# Design review: a nanobody against molybdenum-pterin-binding protein MopA

Target, bacterial MopA (possibly a single domain): MDLQPQQVLRLRIPLEDFIAMGPGKATLLEAILETGSISAAGRRLGMSYRKAWQLVDQMNHCFTSPVVTAMTGGVGGGGARVTELGLEALRQYRALETRAWEAIQPGLGAFSRLLQQP

Starting nanobody: QVQLQESGGGLVQPGGSLRLSCAASGRTSSAYRMSWFRQAPGKEREFVAVALKSFGATFYADSVQGRFTVSRDDAKNTVYLQMNSLKPEDTAVYYCAISRQVEDGEEIAYWGQGTQVTVSS

Structure prediction before any mutation:
């Protein structure tokens, strides 16, 4: 049984009424790193233009400083970059995800025996 | 436990202008993102406009782009919608809404009571 972490885990880091980091937001940060653009990252991920910007806005609300900012001197004025805080948040989130997966993986077999067999 | 109060609606001729406002009160820590929607007779509610804090970004429905301007006054927990060059098809009840986060986006947590905008032919 070759389960992957993302098939099982939806790790969310809350802050009060907000979800500061989660699978969708982490993936969006990675796409912004690759594309240099919130809009292009959204297109790559199949999310609407507005949704991508709203997720960035949510994250910037939650952290001690912005995790995505405008790229200084970007052509067309539309570029964006992930800040040093954003990179650290992403790194720590993925590390937590990995630890959580390692902790639960030994027990998945036992739980699966409770489930209907195909 | 957030209350939304819209105002500024009314009757206006085509080509005219109106300015709507929406003030939030109560537990405003969740009044993070306020947005405008509208519902025309016989249609579903549709998104109109939102102003984000990040980058000062604003977003509009295609049907109102270039004619409507959304802005916010965070000190008053208030958002505004300046509606110019109004058309009969803009006739609707306009709603203010506050969003709540969900894992893969946002959903509307609270709606205002709405304010009627009528653009007479």
């Amino acid at each position: 049984m070759d389960l992957q972490p993302q098939q099982v885990l939806r790790l969310r880091i809350p802050l009060e009424d907000f979800i500061a980091m989660g699978p969708g937001k982490a993936t969006l940060l990675e796409a912004i790193l690759e594309t240099g653009s919130i809009s292009a990252a959204g297109r790559r991920l199949g999310m609407s233009y507005r949704k991508a910007w709203q997720l960035v806005d949510q994250m910037n609300h939650c952290f001690t400083s912005p995790v995505v900012t405008a790229m200084t001197g970007g052509v067309g004025g539309g570029g964006a970059r992930v800040t040093e805080l954003g990179l650290e948040a992403l790194r720590q989130y993925r590390a937590l995800e990995t630890r959580a997966w390692e902790a639960i993986q030994p027990g998945l077999g036992a739980f699966s025996r409770l489930l209907q067999q195909p | 436990q957030v209350q939304l109060q819209e105002s500024g609606g009314g009757l206006v001729q085509p080509g005219g202008s109106l300015r709507l406002s929406c003030a939030a009160s109560g537990r405003t820590s969740s009044a993070y993102r306020m947005s405008w929607f509208r519902q025309a007779p016989g249609k579903e509610r549709e998104f109109v406009a939102v102003a984000l804090k990040s980058f000062g970004a604003t977003f509009y429905a295609d049907s109102v782009q270039g004619r409507f301007t959304v802005s916010r006054d965070d000190a008053k927990n208030t958002v505004y919608l300046q509606m110019n060059s109004l058309k009969p098809e803009d006739t609707a009840v306009y709603y203010c809404a506050i969003s709540r986060q969900v894992e893969d986006g946002e959903e509307i947590a609270y709606w205002g009571q709405g304010t009627q905008v009528t653009v007479s032919s």

The site centred on a helical stretch of MopA running from Y49 to C62. The nanobody's CDR2 gathered around target W53 and D57, with binder F55 reaching the strand at V68 to A70. CDR1 lay against target F18, Q54, D57 and Q58, while CDR3 made largely polar contacts extending to target R10 and K25.

Every structure and every effect on binding described here was computed by a predictive model, and none was measured. Residues are numbered sequentially along each chain, without an antibody numbering scheme. Each trial was compared with its parent sequence, the best design up to that point.

## Trial 1: R27F/F55W

R27 in CDR1 had no steady partner, whereas F55 in CDR2 nestled among target I38, W53, V68, T69, A70 and A80. The variant was predicted to bind more weakly and was dropped. The model could not place it reliably. Tryptophan may have been too large for the pocket, although R27F could also have contributed.

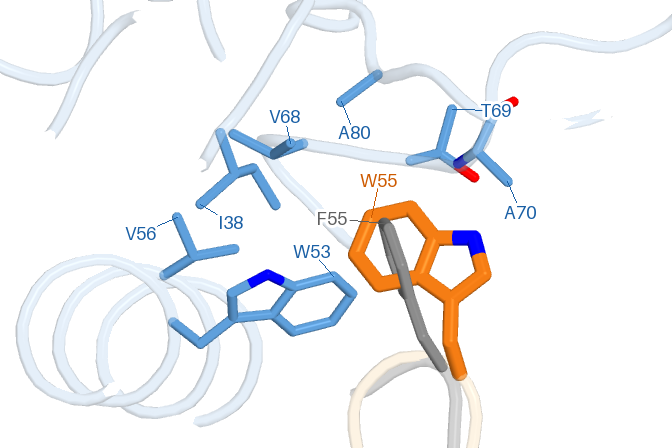
F55W among target I38, W53, V68 and A70, with the old side chain in gray, the new one in orange and target residues in blue. Each close-up shows one of several predicted models, with close polar atoms joined by dashes; the discussion ignores those that don't recur across predictions.

## Trial 2: Q101M/V102T

In CDR3, Q101 lay against target F18 and hydrogen-bonded to K25, Q58 and the I19 backbone; V102 made no lasting contact. The pair was predicted to stabilize the complex and entered the parent sequence.

The nanobody shifted, setting M101 against target K51, Q54 and L55, while the T102 backbone bonded to K51. Binder R33 exchanged its salt bridge to target D57 for one to D17. Methionine plausibly suited the nonpolar parts of these helical side chains, but neither mutation was tested alone.

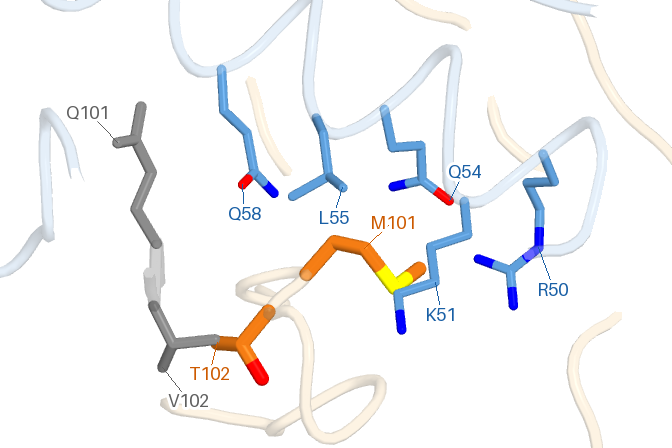
Q101M/V102T near target K51, Q54, L55 and Q58, with the old binder laid onto the new pose.

## Trial 3: G105K

G105 in CDR3 only grazed target K51. With lysine there, predicted binding was essentially unchanged, and the parent sequence was kept. K105 also just brushed K51, suggesting a peripheral position. Binder R33 lost its salt bridge to target D17 at no evident net cost.

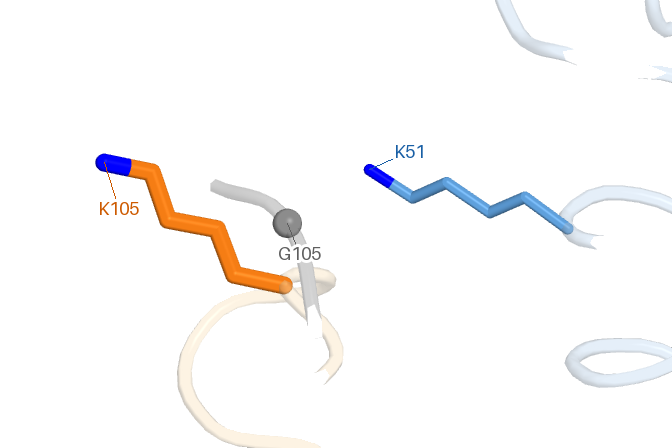
G105K beside target K51.

## Trial 4: M101L/T102S

Binder M101 covered target K51, Q54 and L55, and T102 bonded to K51 through its backbone. By the model, the variant was less likely to bind, and it was set aside. L101 no longer reached L55, S102 lost the backbone bond, and the salt bridge from binder R33 to target D17 disappeared. Branched leucine may have lacked methionine's reach, or serine may have loosened the loop.

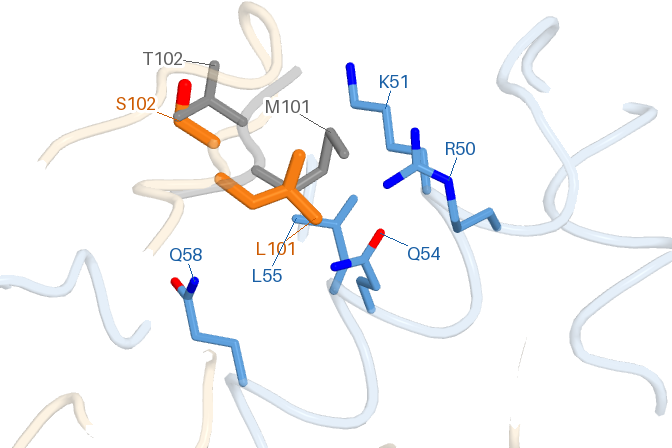
M101L/T102S alongside target K51, Q54, L55 and Q58.

## Trial 5: F59Y

F59 in CDR2 rested on target Y49, R50 and W53. Tyrosine was predicted to destabilize the complex severely and was rejected. No dependable binding arrangement emerged. Since only a hydroxyl was added, the ring probably occupied a snug space that could neither fit nor hydrogen-bond that group.

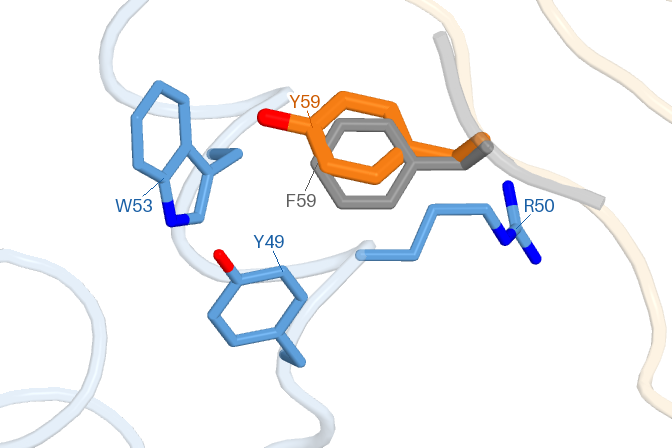
F59Y with target Y49, R50 and W53, the variant laid onto the earlier design's pose.

## Trial 6: R33Q/E106Q

R33 in CDR1 paired with target D17 and touched F18, while E106 in CDR3 formed a salt bridge with target R50. The variant was predicted to bind more tightly and became the parent sequence.

Q33 hydrogen-bonded to target D57 and to both the side chain and backbone of Q54, and Q106 held R50 through a hydrogen bond. Binder S29 and A31 settled onto target F18, with A31 also meeting H61. A compact amide network may have been worth more than the salt bridges, which often contribute little near solvent, though the credit belonged to the pair.

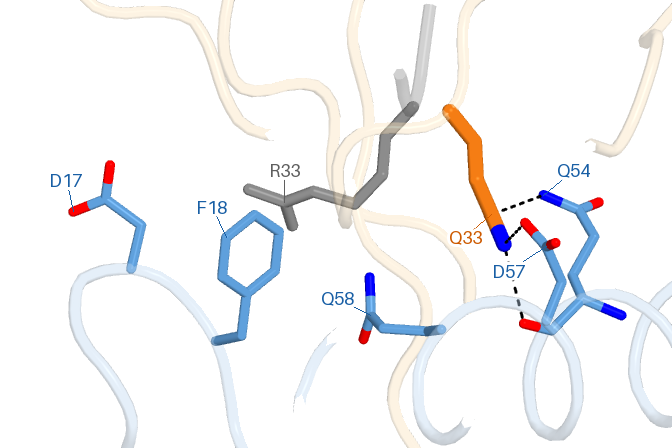
R33Q amid target D17, F18, Q54, D57 and Q58.

## Trial 7: L52F

L52 in CDR2 sat against target W53, Q54 and D57. Phenylalanine left the nanobody about as likely to bind, by the model, and was not adopted. The ring kept the same partners while CDR1 traded some contacts for others, so the extra bulk apparently added nothing.

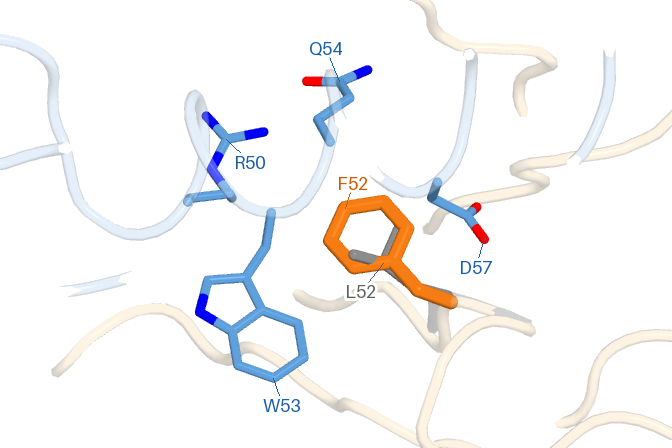
L52F against target W53, Q54 and D57.

## Trial 8: S29D/V50W

S29 in CDR1 touched target F18, and V50 in CDR2 skimmed target R50 and Q54. Far weaker binding was predicted, and both mutations were discarded. With no trustworthy pose, the cause remained open. Tryptophan could have crowded the helix, or aspartate could have been repelled by nearby target E16.

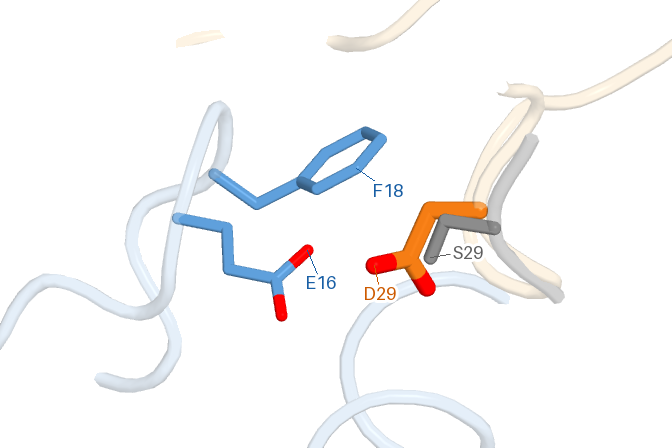
S29D near target E16 and F18.

## Trial 9: L52H/E103M

Binder L52 contacted target W53, Q54 and D57, while E103 in CDR3 formed salt bridges with target R10 and R12 and a backbone bond to K51. Together the mutations were predicted to destabilize the complex greatly, so the parent sequence stood.

In a shifted pose, H52 hydrogen-bonded to D57 but left Q54, and M103 lay on target P14 and I19. Binder F59 came away from target R50. A polar ring at 52 may have unsettled CDR2, but this trial could not separate the mutations.

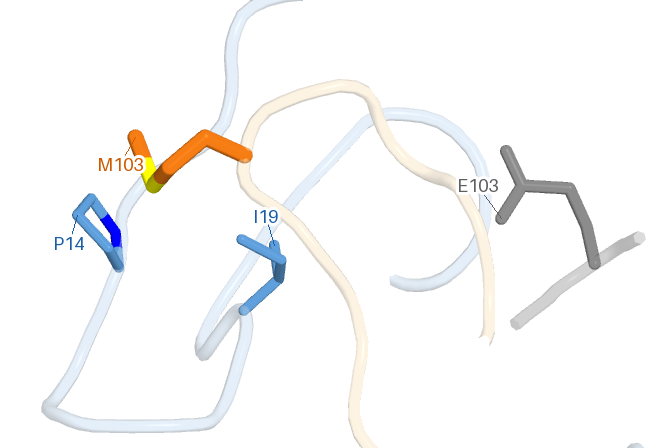
E103M by target P14 and I19, with the old binder laid onto the new pose.

## Trial 10: L52M/M101F

Both binder residues lay along the target helix, L52 on W53, Q54 and D57, and M101 on K51, Q54 and L55. The variant was predicted to bind more weakly and was not kept. M52 preserved leucine's contacts, whereas F101 retained only Q54 and lost the backbone bonds to target K25 and Q58. That pattern suggested a poor fit for the rigid ring at 101.

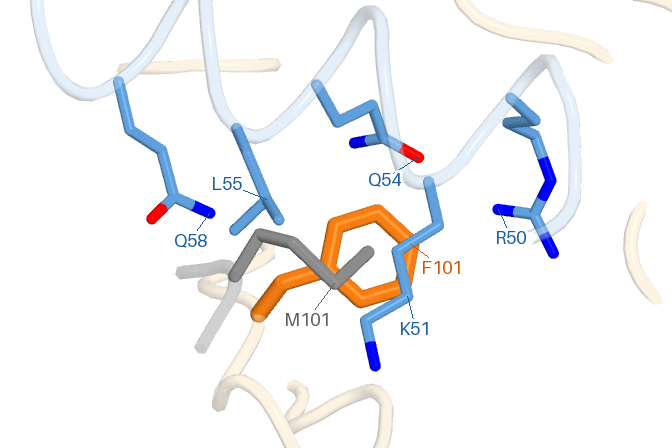
M101F beside target K51, Q54, L55 and Q58.

## Trial 11: A31T/E103D

A31 in CDR1 touched target F18 and H61, and binder E103 paired with target R10 and R12. The predicted stability of the complex hardly moved, and the parent sequence remained.

T31 added target Q58 and a bond to the H61 backbone. D103 left the arginines to hydrogen-bond with the target backbone at G22, G24 and K25, while binder M101 lost target L55. Gains and losses seemingly cancelled.

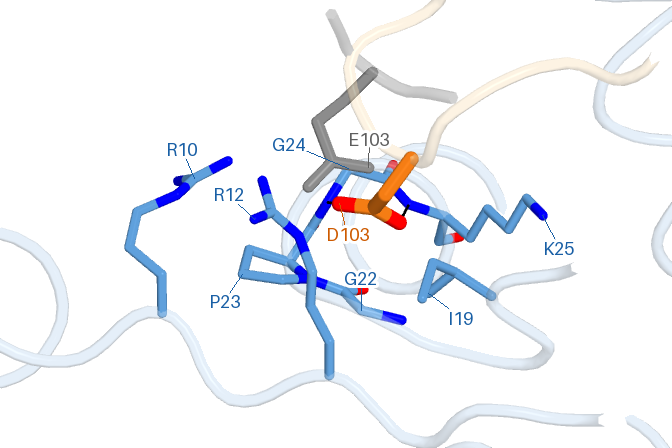
E103D with target R10, R12, I19 and G22 to K25.

## Trial 12: A31V/L52V

Valine replaced both binder A31, next to target F18 and H61, and binder L52, next to target W53, Q54 and D57. The model made this variant much less likely to bind, and it was abandoned. V31 held no steady contact, and V52 touched only D57. Valine, which branches close to the backbone, was probably too short at 52 to reach W53, though A31V may have shared the cost.

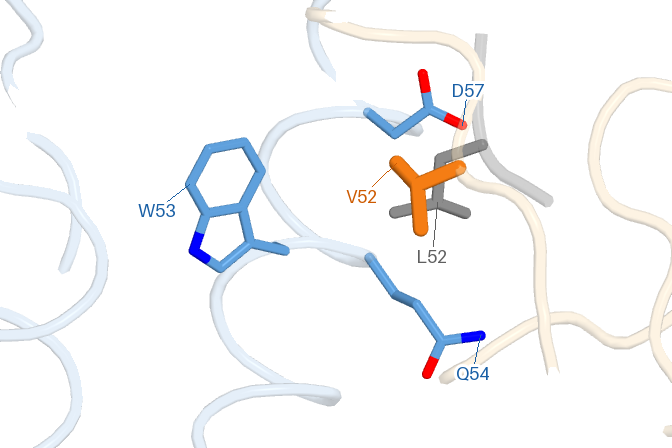
L52V facing target W53, Q54 and D57.

## Trial 13: E103M

Binder E103, the salt-bridge partner of target R10 and R12, was now changed alone. The variant was predicted to bind more tightly and became the parent sequence.

M103 lay against target G24 and L55 and kept the backbone bond to K51. It probably extended the nonpolar patch formed by binder M101. The result also implicated L52H, alone or in combination, in the outcome of trial 9.

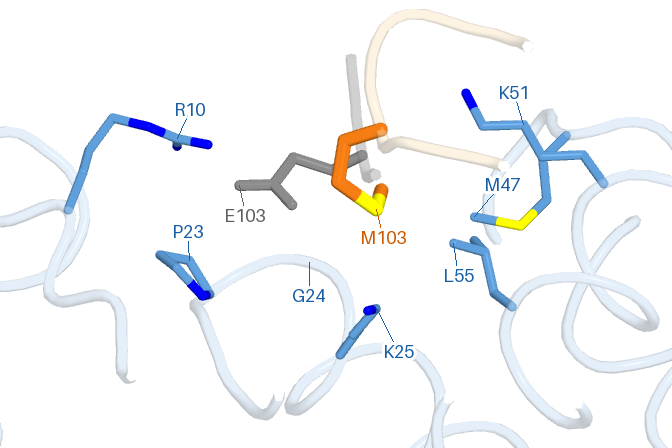
E103M among target R10, G24, K51 and L55.

## Trial 14: S30T/L52F

S30 in CDR1 leaned on target H61, and binder L52 still covered target W53, Q54 and D57. A large destabilization was predicted, and the pair was rejected.

The pose moved, taking T30 to target D17 and parting binder A31 from H61 and binder Y32 from D17. F52 kept leucine's partners. Because L52F had been neutral earlier, S30T was a reasonable suspect, but the ring might also have been less compatible with the newer parent sequence.

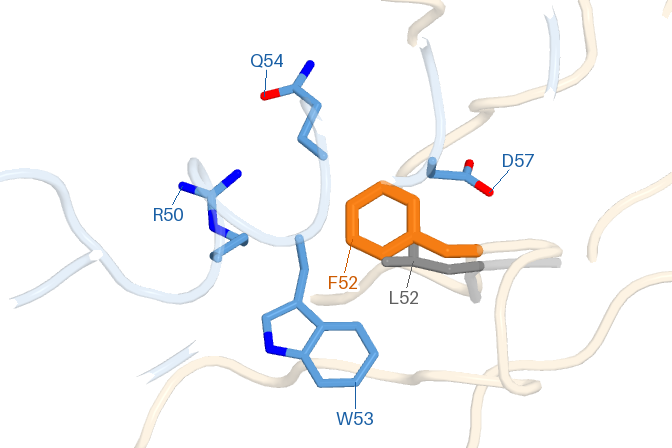
L52F near target R50, W53, Q54 and D57.

## Trial 15: F55V/M101H

Binder F55 filled the pocket of target I38, W53 and V68 to A70, while M101 lay on target K51, Q54 and L55. The variant was predicted to bind far more weakly and was dropped. V55 reached only W53. H101 hydrogen-bonded to Q54 and kept L55, but lost K51. The vacated pocket seemed the likelier cause.

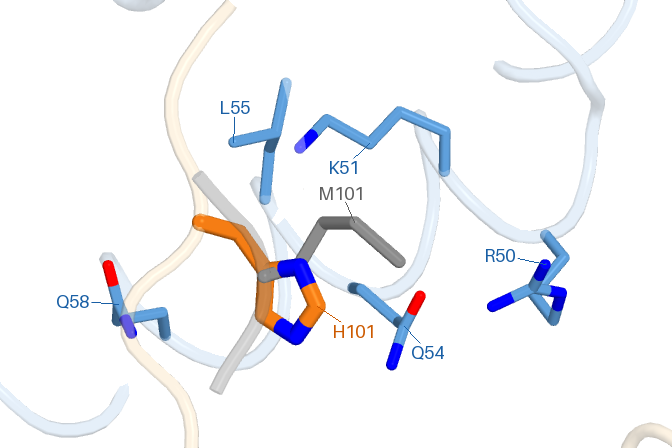
M101H alongside target K51, Q54, L55 and Q58.

## Trial 16: Q33F

Binder Q33 hydrogen-bonded to target Q54 and D57. Phenylalanine made binding much less likely, by the model, so glutamine stayed. F33 still touched Q54 but could not form those bonds, and binder Q106 lost its bond to target R50. This supported the inference that position 33 needed well-placed polar groups.

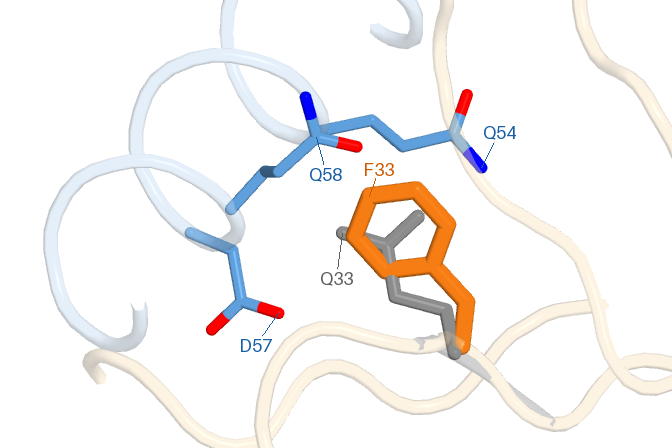
Q33F opposite target Q54, D57 and Q58.

## Trial 17: S30K/F55V

Binder S30 met target H61, and F55 occupied the pocket between target I38, W53 and the strand. These mutations were predicted to destabilize the complex strongly and were not carried forward. K30 kept H61, although binder K53 lost it, and V55 again held only W53. F55V was never isolated, but similar outcomes with different companions pointed to lost pocket packing.

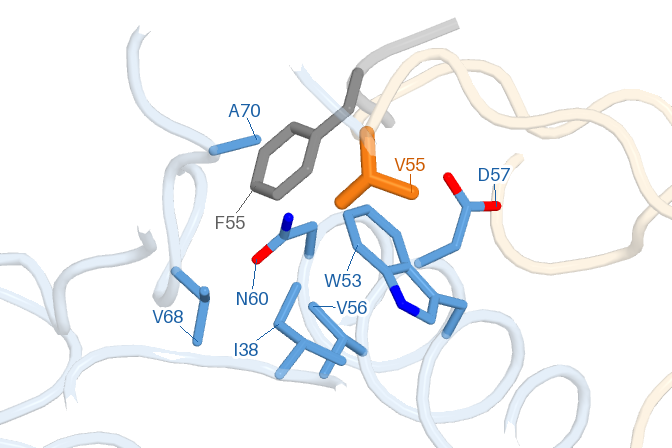
F55V with target I38, W53, V68 and A70.

## Trial 18: A31N/Q106S

Binder A31 sat by target F18 and H61, and Q106 hydrogen-bonded to target R50. Weaker binding was predicted, leaving the parent sequence in place. N31 added target C62, but binder S30 lost H61 and S106 had no stable partner. Serine was probably too short to reach R50, though a cost from A31N could not be excluded.

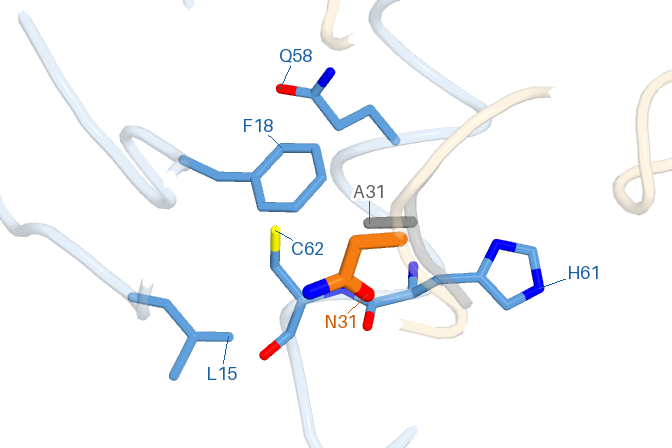
A31N near target F18, H61 and C62.

## Trial 19: Q106F

Binder Q106, bonded to target R50, was replaced by itself. By the model, the variant was less likely to bind, and it was discarded. F106 made only glancing contact with target R50 and Q54. The lost hydrogen bond probably outweighed a regained contact between binder S29 and target F18.

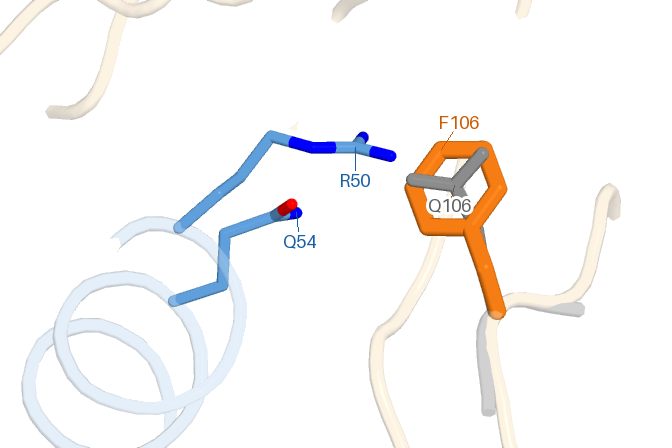
Q106F beside target R50 and Q54.

## The resulting design: R33Q/Q101M/V102T/E103M/E106Q

The best design came from trial 13 and included the mutations of trials 2 and 6. It was predicted to bind far more tightly than the starting nanobody, with a confidently modelled interface.

Final sequence: QVQLQESGGGLVQPGGSLRLSCAASGRTSSAYQMSWFRQAPGKEREFVAVALKSFGATFYADSVQGRFTVSRDDAKNTVYLQMNSLKPEDTAVYYCAISRMTMDGQEIAYWGQGTQVTVSS

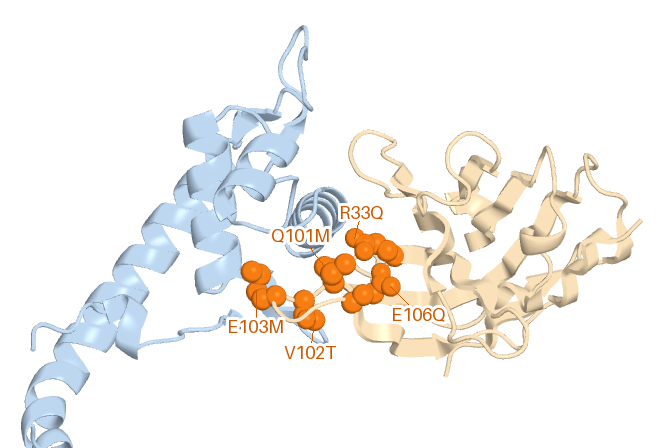
The whole final complex, with MopA in pale blue, the nanobody in pale orange and side chains that differ from the start as orange spheres.

## What the predictions favored against MopA

The predictions favored a hydrophobic CDR2 around target W53, with phenylalanine at binder 55 filling the pocket, phenylalanine at 59 against target Y49 and R50, and leucine at 52. In CDR3, they favored flexible methionines at 101 and 103 around target L55. Neutral glutamines suited the polar contacts, with binder 33 bonding to target Q54 and D57 and binder 106 to target R50. The starting salt bridges proved dispensable.

The clearest changes to avoid were tyrosine at binder 59 and phenylalanine at 33 or 106. Paired mutations also argued, less directly, against valine or tryptophan at 55, histidine or valine at 52, and leucine or rings at 101. Larger side chains at binder 29 to 31, always tested in pairs, brought no predicted gain, so small residues remained the favored choice beside target F18 and H61.